User: The target is a lipoyl-binding domain-containing protein from Bacteroidota.

Target sequence: MKYDILVTEQGEYKTTFSRKYLIRKNYAPLNIKNVISAIPGTIIKLNIALKDEVAEGDVLLELDAMKMHNKILAPMSGIIKSIHVTEGVRVPKNFLMVEFE

Starting minibinder sequence: SNMYIKVRRRIREIRDALEILVRRLKREGVSKEEIIRILEKIIKYYRKELIKEMGIKDEDVLRTARNNFRFAFERLVELLN

Here is the predicted structure of the unmutated complex.
């Protein structure tokens, strides 16, 4: 089955095998330019400013969640378009924190 | 006071200066392989000097510096394609 219902936009993506499966694996998040909180927490450190150029893997910010400091890494290299958080702010799950150009 | 921001901006300045060097070497007919060797040496030197000059000790900031020098190197090599 090359392009059956296993190729979904929800990103059914846990395995890599034949070319058919690569299509499912290539369903990356629809917009990697959007850095979204995976869990609720408090912004304890913001390591970026607007229009900064960052490298993939740079620590953009740190989120205090469940008594742990979660480092939020840049998913791509690029320029910071928007920052929707400040240090000390609490964010819910699935909150858009940072946008890339 | 934000060392991450300062490090990234300084490395971008270094990259911009090295773009001038790369363009000149290309005009002079230096091979891609030789330019890459020159860049590797220069970037290694600037990375060491930047860490020393800025007194970088935090491992996360050191990683940021390494990441951004790698990114700068990749961008400079793209000028050779």
């Amino acid at each position: 089955m090359k392009y059956d219902i296993l190729v979904t936009e929800q990103g059914e993506y846990k395995t890599t095998f034949s070319r058919k499966y690569l299509i499912r694996k290539n369903y990356a998040p629809l917009n990697i330019k959007n850095v979204i909180s995976a869990i609720p927490g408090t912004i304890i450190k913001l390591n970026i400013a607007l229009k900064d150029e960052v490298a993939e893997g740079d620590v953009l910010l740190e989120l205090d969640a469940m008594k742990m400091h979660n480092k939020i890494l840049a998913p791509m290299s690029g320029i910071i378009k928007s920052i929707h958080v400040t240090e000390g702010v609490r964010v819910p799950k699935n909150f858009l924190m940072v946008e890339f150009e | 006071s934000n060392m991450y921001i300062k490090v990234r901006r300084r490395i971008r300045e270094i990259r911009d200066a090295l773009e001038i060097l790369v363009r000149r070497l290309k005009r002079e007919g230096v091979s891609k392989e030789e330019i890459i060797r020159i860049l590797e040496k220069i970037i290694k030197y600037y990375r060491k000097e930047l860490i020393k000059e800025m007194g970088i000790k935090d491992e996360d900031v050191l990683r940021t510096a390494r990441n951004n020098f790698r990114f700068a190197f990749e961008r400079l090599v793209e000028l050779l394609n």

Every structure and outcome here reflects a computed view of the interface, not a laboratory measurement.

Classify the predicted effect of the binder substitution R8I on affinity: enhancing, neutral or detrimental?

Expert: Detrimental. R8, in the binder's first helix, hydrogen-bonds to the backbone of target N47, forms a salt bridge with D52 and rests against V54. Isoleucine can make neither polar interaction, which may be why the mutant cannot be placed confidently. The starting design remains the parent, the best so far.

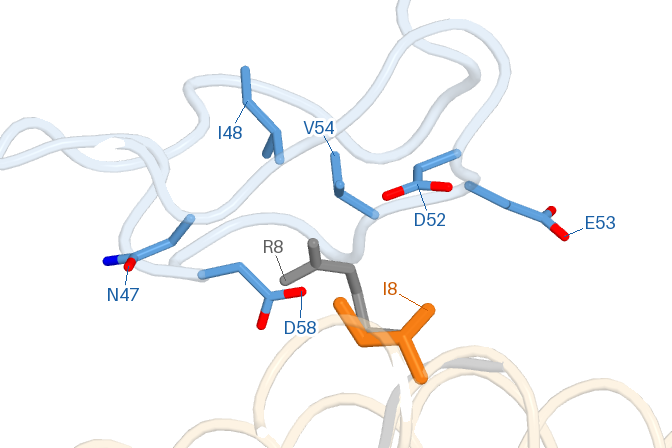
R8I on the parent's pose near target N47, D52 and V54, with the old side chain gray, the new one orange and target residues blue. Here and below, any dashes link polar atoms that lie close in one sampled model; some don't hold up in repeat predictions, and the text doesn't count them.

User: Is N67K predicted to be tolerated without loss of affinity?

Expert: No, predicted affinity drops. N67, in helix 3, hydrogen-bonds to target D58. Lysine might seem a good partner for aspartate, but its position on the target comes out uncertain, perhaps because the site needs a shorter side chain.

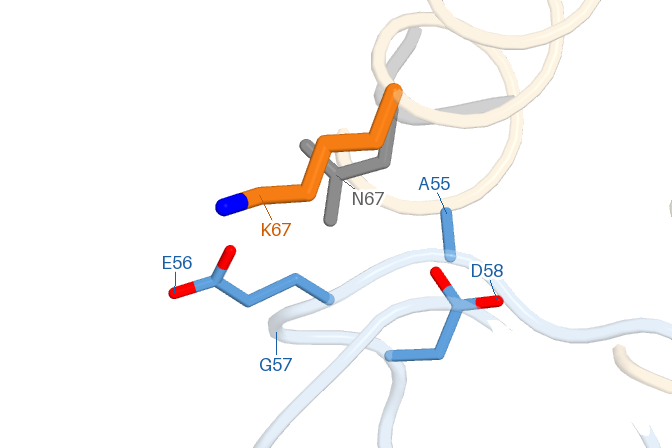
N67K beside target E56, G57 and D58.

User: Assess whether R12D damages modelled binding.

Expert: It does; modelled binding suffers. R12 in helix 1 only grazes target K51 and E53, yet the mutant has no reliable docking. An added negative charge near E53 may be unfavorable.

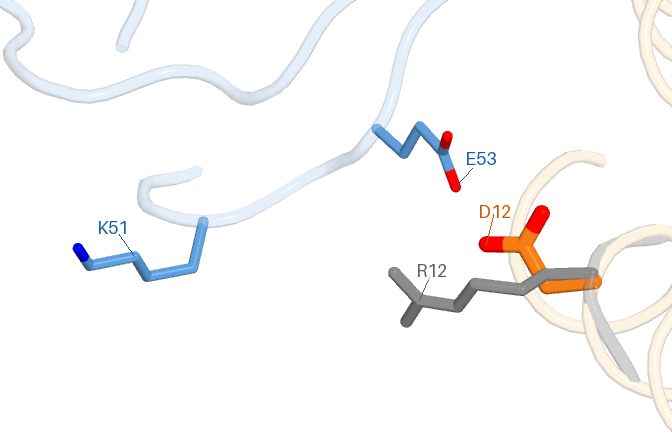
R12D on the parent's pose, near target K51 and E53.

User: Explain what F71L is expected to do to binding.

Expert: It enhances predicted binding. Leucine at this helix 3 position lies against target E53, A55 and S77, just as phenylalanine does. Meanwhile binder R8 switches its salt bridge from target D52 to D58. The smaller hydrophobic side chain may let the helices settle more comfortably. This mutant becomes the parent.

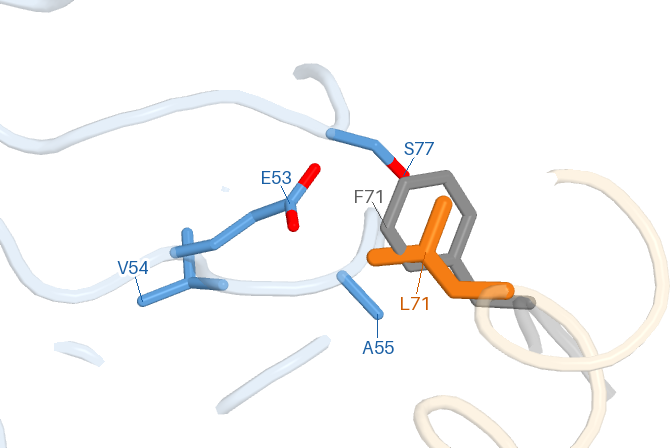
F71L against target E53, A55 and S77.

User: True or false: with R9V, the binder is no longer predicted to bind as well as the parent.

Expert: True, it is predicted to bind less well. Valine gives up this helix 1 position's salt bridge to target D52, and binder R8 moves from D58 back to D52. Binder N2 also loses its hydrogen bond to the target's L46 backbone, and binder I5 leaves target I48. R9 seems to help hold this end of the helix in place.

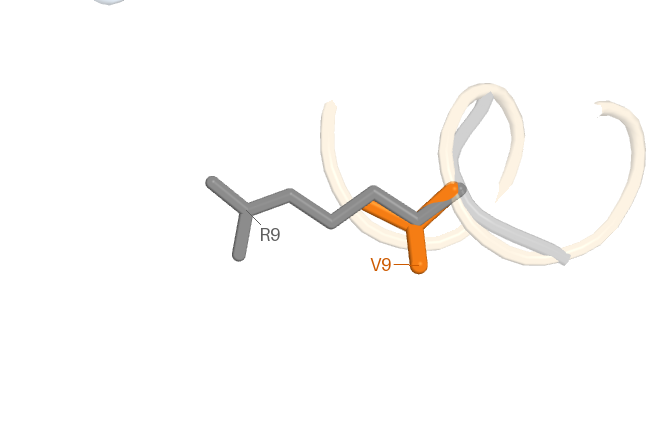
R9V, with the parent overlaid on the mutant's pose and no target residue close enough to draw.

User: Imagine a binder that differs from the parent only by Y4F. How would its predicted affinity compare?

Expert: It is predicted to be higher. Y4, early in helix 1, lies against target N47 and V59, while phenylalanine keeps only N47. The contacts don't explain the gain, though the hydroxyl appears dispensable. Y4F joins F71L in the parent.

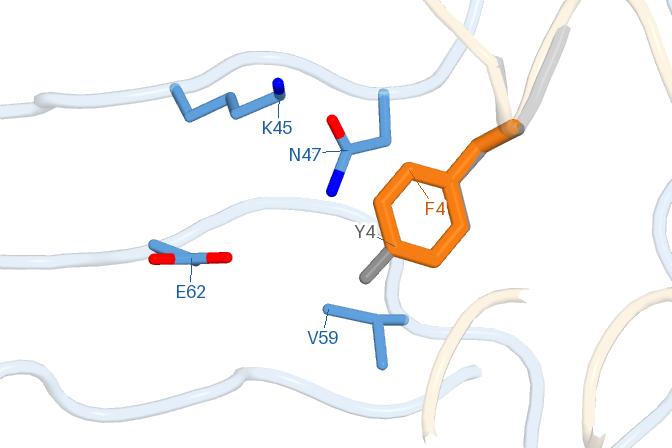
Y4F near target K45, N47, V59 and E62.

User: Is I11V predicted to be enhancing, neutral or detrimental?

Expert: Detrimental. Neither side chain at this helix 1 position makes lasting contact with the target. Removing a methyl group could loosen the binder's own packing, but that is conjecture.

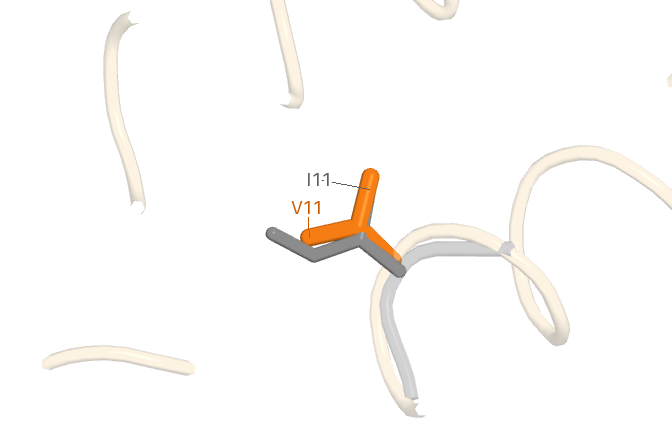
I11V, with no target residue close enough to draw.

User: Does the parent tolerate N67Q without losing predicted affinity?

Expert: No, the predicted loss is large. In this parent, N67 hydrogen-bonds to both target D58 and the E56 backbone. Glutamine offers the same amide one carbon farther out, yet no dependable complex emerges. Together with N67K, this suggests that length matters here.

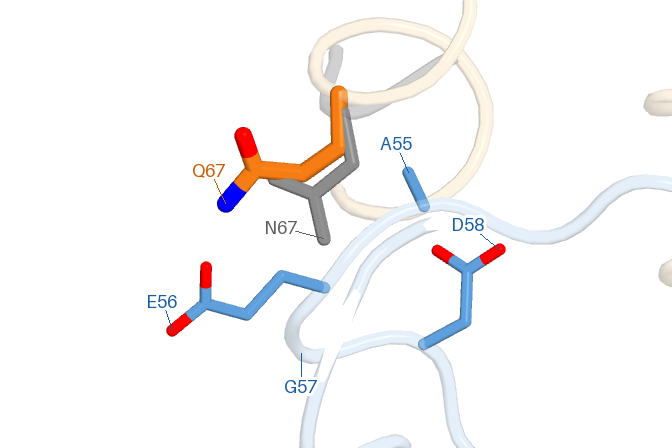
N67Q beside target E56, G57 and D58.

User: Assess whether K6E harms predicted binding.

Expert: It does, severely. Position 6 in helix 1 has no stable target contact with either residue. However, binder R9 loses its salt bridge to target D52, and R8 shifts from D58 to D52. The charge reversal may disturb these nearby arginines.

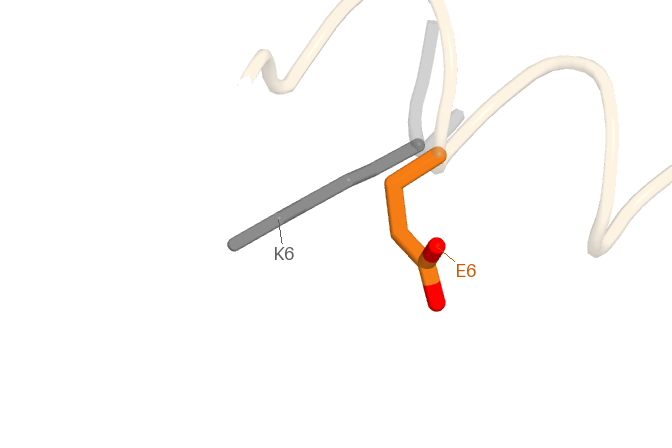
K6E, with no target residue within drawing range.

User: What does L71R do to modelled binding?

Expert: It greatly impairs modelled binding. Arginine still touches target S77 but loses leucine's contacts with E53 and A55. The binder shifts on the target, and its R8 again trades D58 for D52. Despite the acidic surroundings, this spot appears to prefer compact hydrophobic packing.

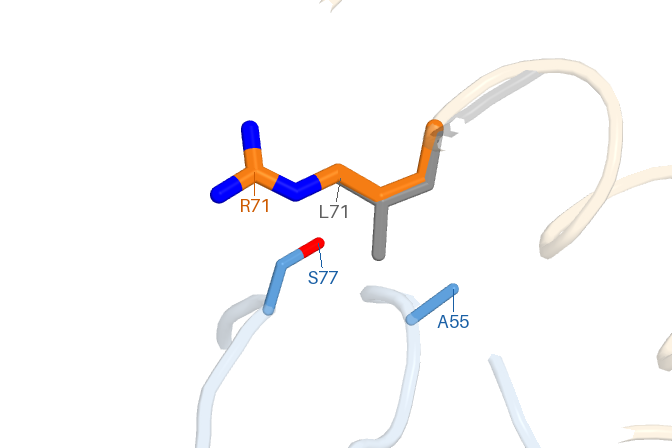
L71R near target A55 and S77, with the parent overlaid on the mutant's pose.

User: True or false: R8Q leaves the binder with weaker predicted binding than the parent.

Expert: True, much weaker. R8 now links the target's N47 backbone, V54 and D58. Glutamine can donate hydrogen bonds but is shorter and uncharged, and the mutant's placement is uncertain. Polarity alone seems insufficient.

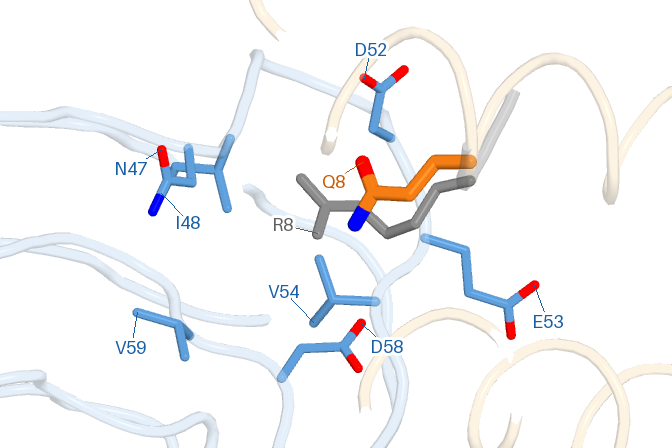
R8Q on the parent's pose, near target N47, V54 and D58.

User: Suppose the only difference from the parent is R8E. How would the expected affinity compare?

Expert: Expected affinity is far lower, with no convincing bound arrangement. Glutamate cannot donate the hydrogen bond to the target's N47 backbone, and it would probably be repelled by D52 and D58.

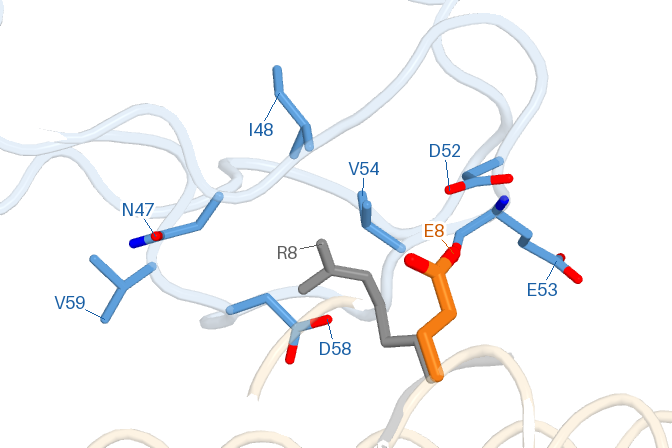
R8E on the parent's pose, near target N47, D52 and D58.

User: Classify T64Y by its predicted effect on affinity: enhancing, neutral or detrimental?

Expert: Strongly detrimental. T64 in helix 3 just brushes target D58 and V59, and with tyrosine the binder cannot be docked confidently. A bulky ring may crowd the area where binder R8, N67 and N68 converge on D58.

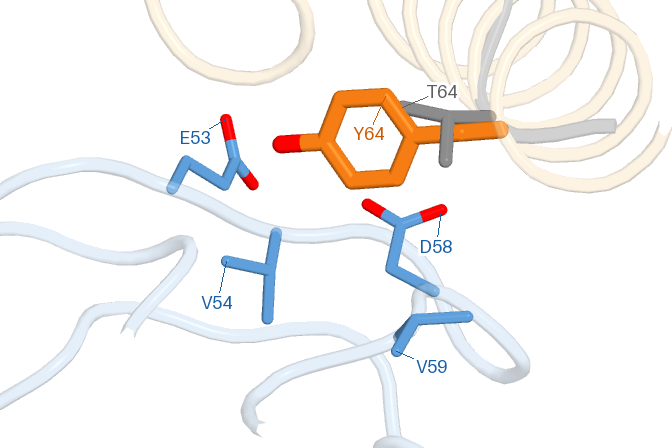
T64Y on the parent's pose, near target V54, D58 and V59.

User: Is I5V tolerated, as far as predicted affinity goes?

Expert: No, predicted affinity falls sharply. I5 in helix 1 nestles against target N47 and I48. Valine touches I48 and A49 instead, and binder N2 loses a hydrogen bond to N47. Isoleucine's extra methyl group apparently helps seat the helix on this target loop.

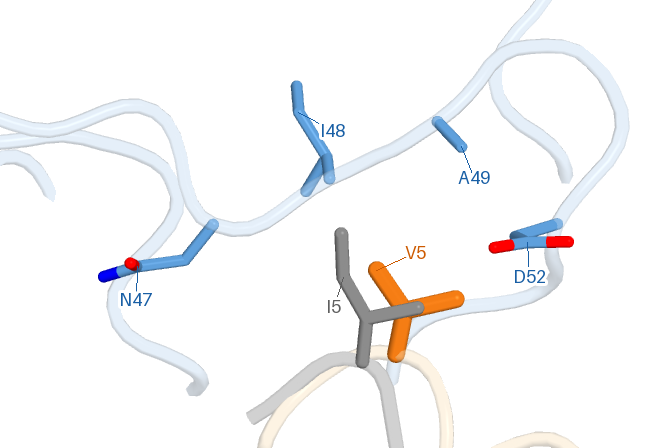
I5V against target N47, I48 and A49.

User: Assess whether Y46L/E49K damages computed binding.

Expert: It doesn't; computed binding improves. Both positions lie in the binder's second helix, and neither makes steady contact with the target before or after. The benefit might come from internal packing or charge, and it cannot be assigned to either substitution alone. Both enter the parent.

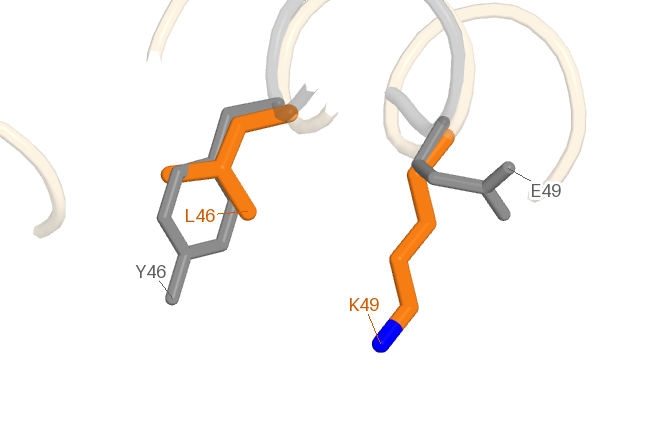
Y46L/E49K, with no target residue close enough to draw.

User: Explain what K6E does to predicted binding in this new parent.

Expert: It impairs predicted binding heavily, as before. Position 6 stays off the target, yet binder R9 again loses target D52 and R8 moves there from D58. The helix 2 substitutions do not offset the effect.

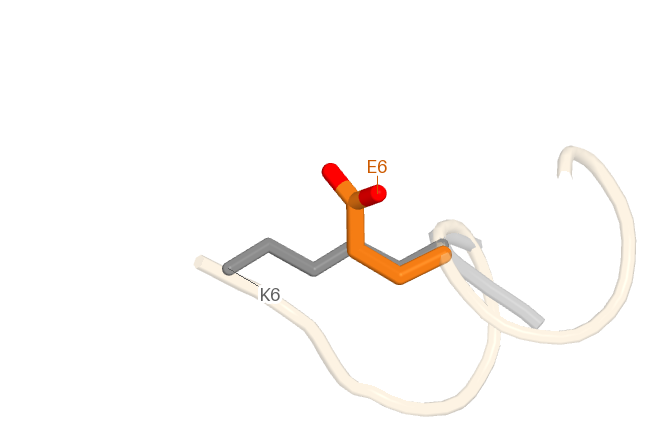
K6E, with no target residue near enough to show.

User: True or false: with R8M, modelled binding falls below the parent's.

Expert: True, far below. Methionine is long and flexible and could in principle cover target V54, but it cannot replace arginine's bonds to the N47 backbone and D58. No reliable binding mode emerges, suggesting that length without the charged tip is not enough.

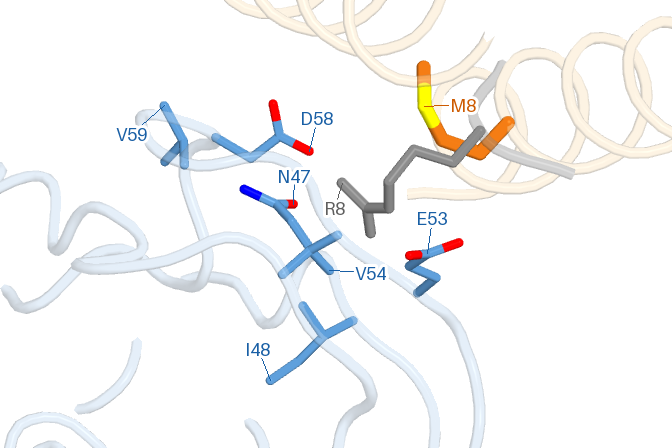
R8M on the parent's pose, near target N47, V54 and D58.

User: Imagine the parent with R8Y/R75K. How would its predicted affinity compare?

Expert: It is predicted to be far lower, and the binder's placement is uncertain. Tyrosine cannot reproduce R8's salt bridge to target D58. R75 in helix 3 pairs with target E53, which lysine might also do. The other R8 mutants make R8Y the likelier cause, but the effects are not separated.

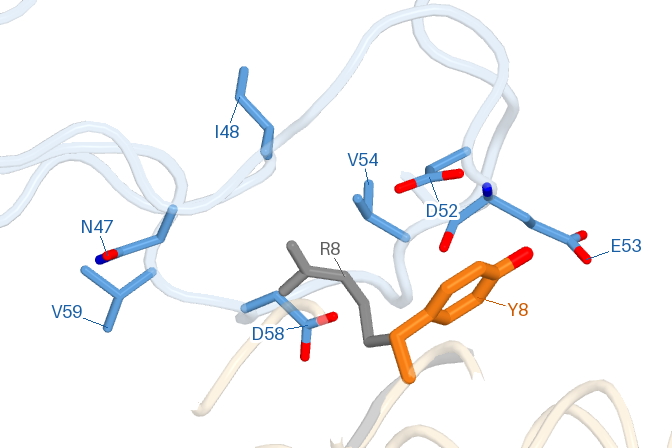
R8Y on the parent's pose, near target N47, V54 and D58.

User: How would you classify the predicted effect of R23E: enhancing, neutral or detrimental?

Expert: Enhancing. Position 23, late in helix 1, has no persistent target contact as arginine or glutamate. Binder R9 now packs against target D52 as well as forming its salt bridge, though the link to this distant substitution is unclear. This mutant becomes the parent.

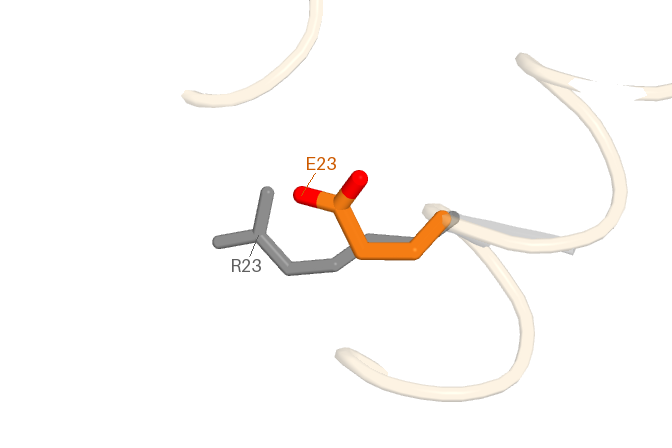
R23E, with no target residue close enough to draw.

User: Which design is best overall, and what does this target want from a binder?

Expert: The best carries Y4F/R23E/Y46L/E49K/F71L. It is predicted to bind far better than the starting design, and its interface is modelled with confidence.

Final sequence: SNMFIKVRRRIREIRDALEILVERLKREGVSKEEIIRILEKIIKYLRKKLIKEMGIKDEDVLRTARNNFRLAFERLVELLN

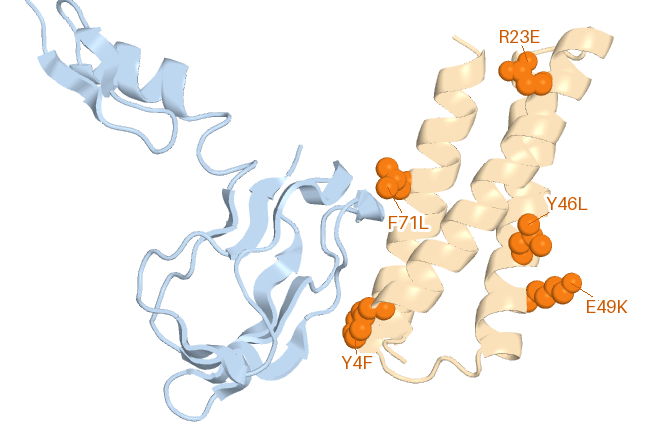
The final complex, with the target pale blue, the binder pale orange and side chains that differ from the start as orange spheres.

The predictions favor arginines and short amides facing the target's acidic residues. Binder R8 appears central, joining the target's N47 backbone, V54 and D58, and every replacement tried fares worse. Binder R9 pairs with target D52, R15 and R75 with E53, and N67 and N68 hydrogen-bond to D58. In the final model, binder N2 also bonds to target N47 and the L46 backbone, R70 bonds to the E56 backbone, and D60 pairs with target K71, although it sits near the like-charged E62.

Around these, the predictions favor closely fitted hydrophobic side chains: binder F4 on target N47, I5 on N47 and I48, and L71 on E53, A55 and S77.

They disfavor longer side chains at binder position 67, a bulky ring at 64, arginine at 71, valine at 5, 9 or 11, and acidic residues at 6, 8 or 12. Since R23E improves predicted binding, where a charge sits seems to matter more than the binder's net charge.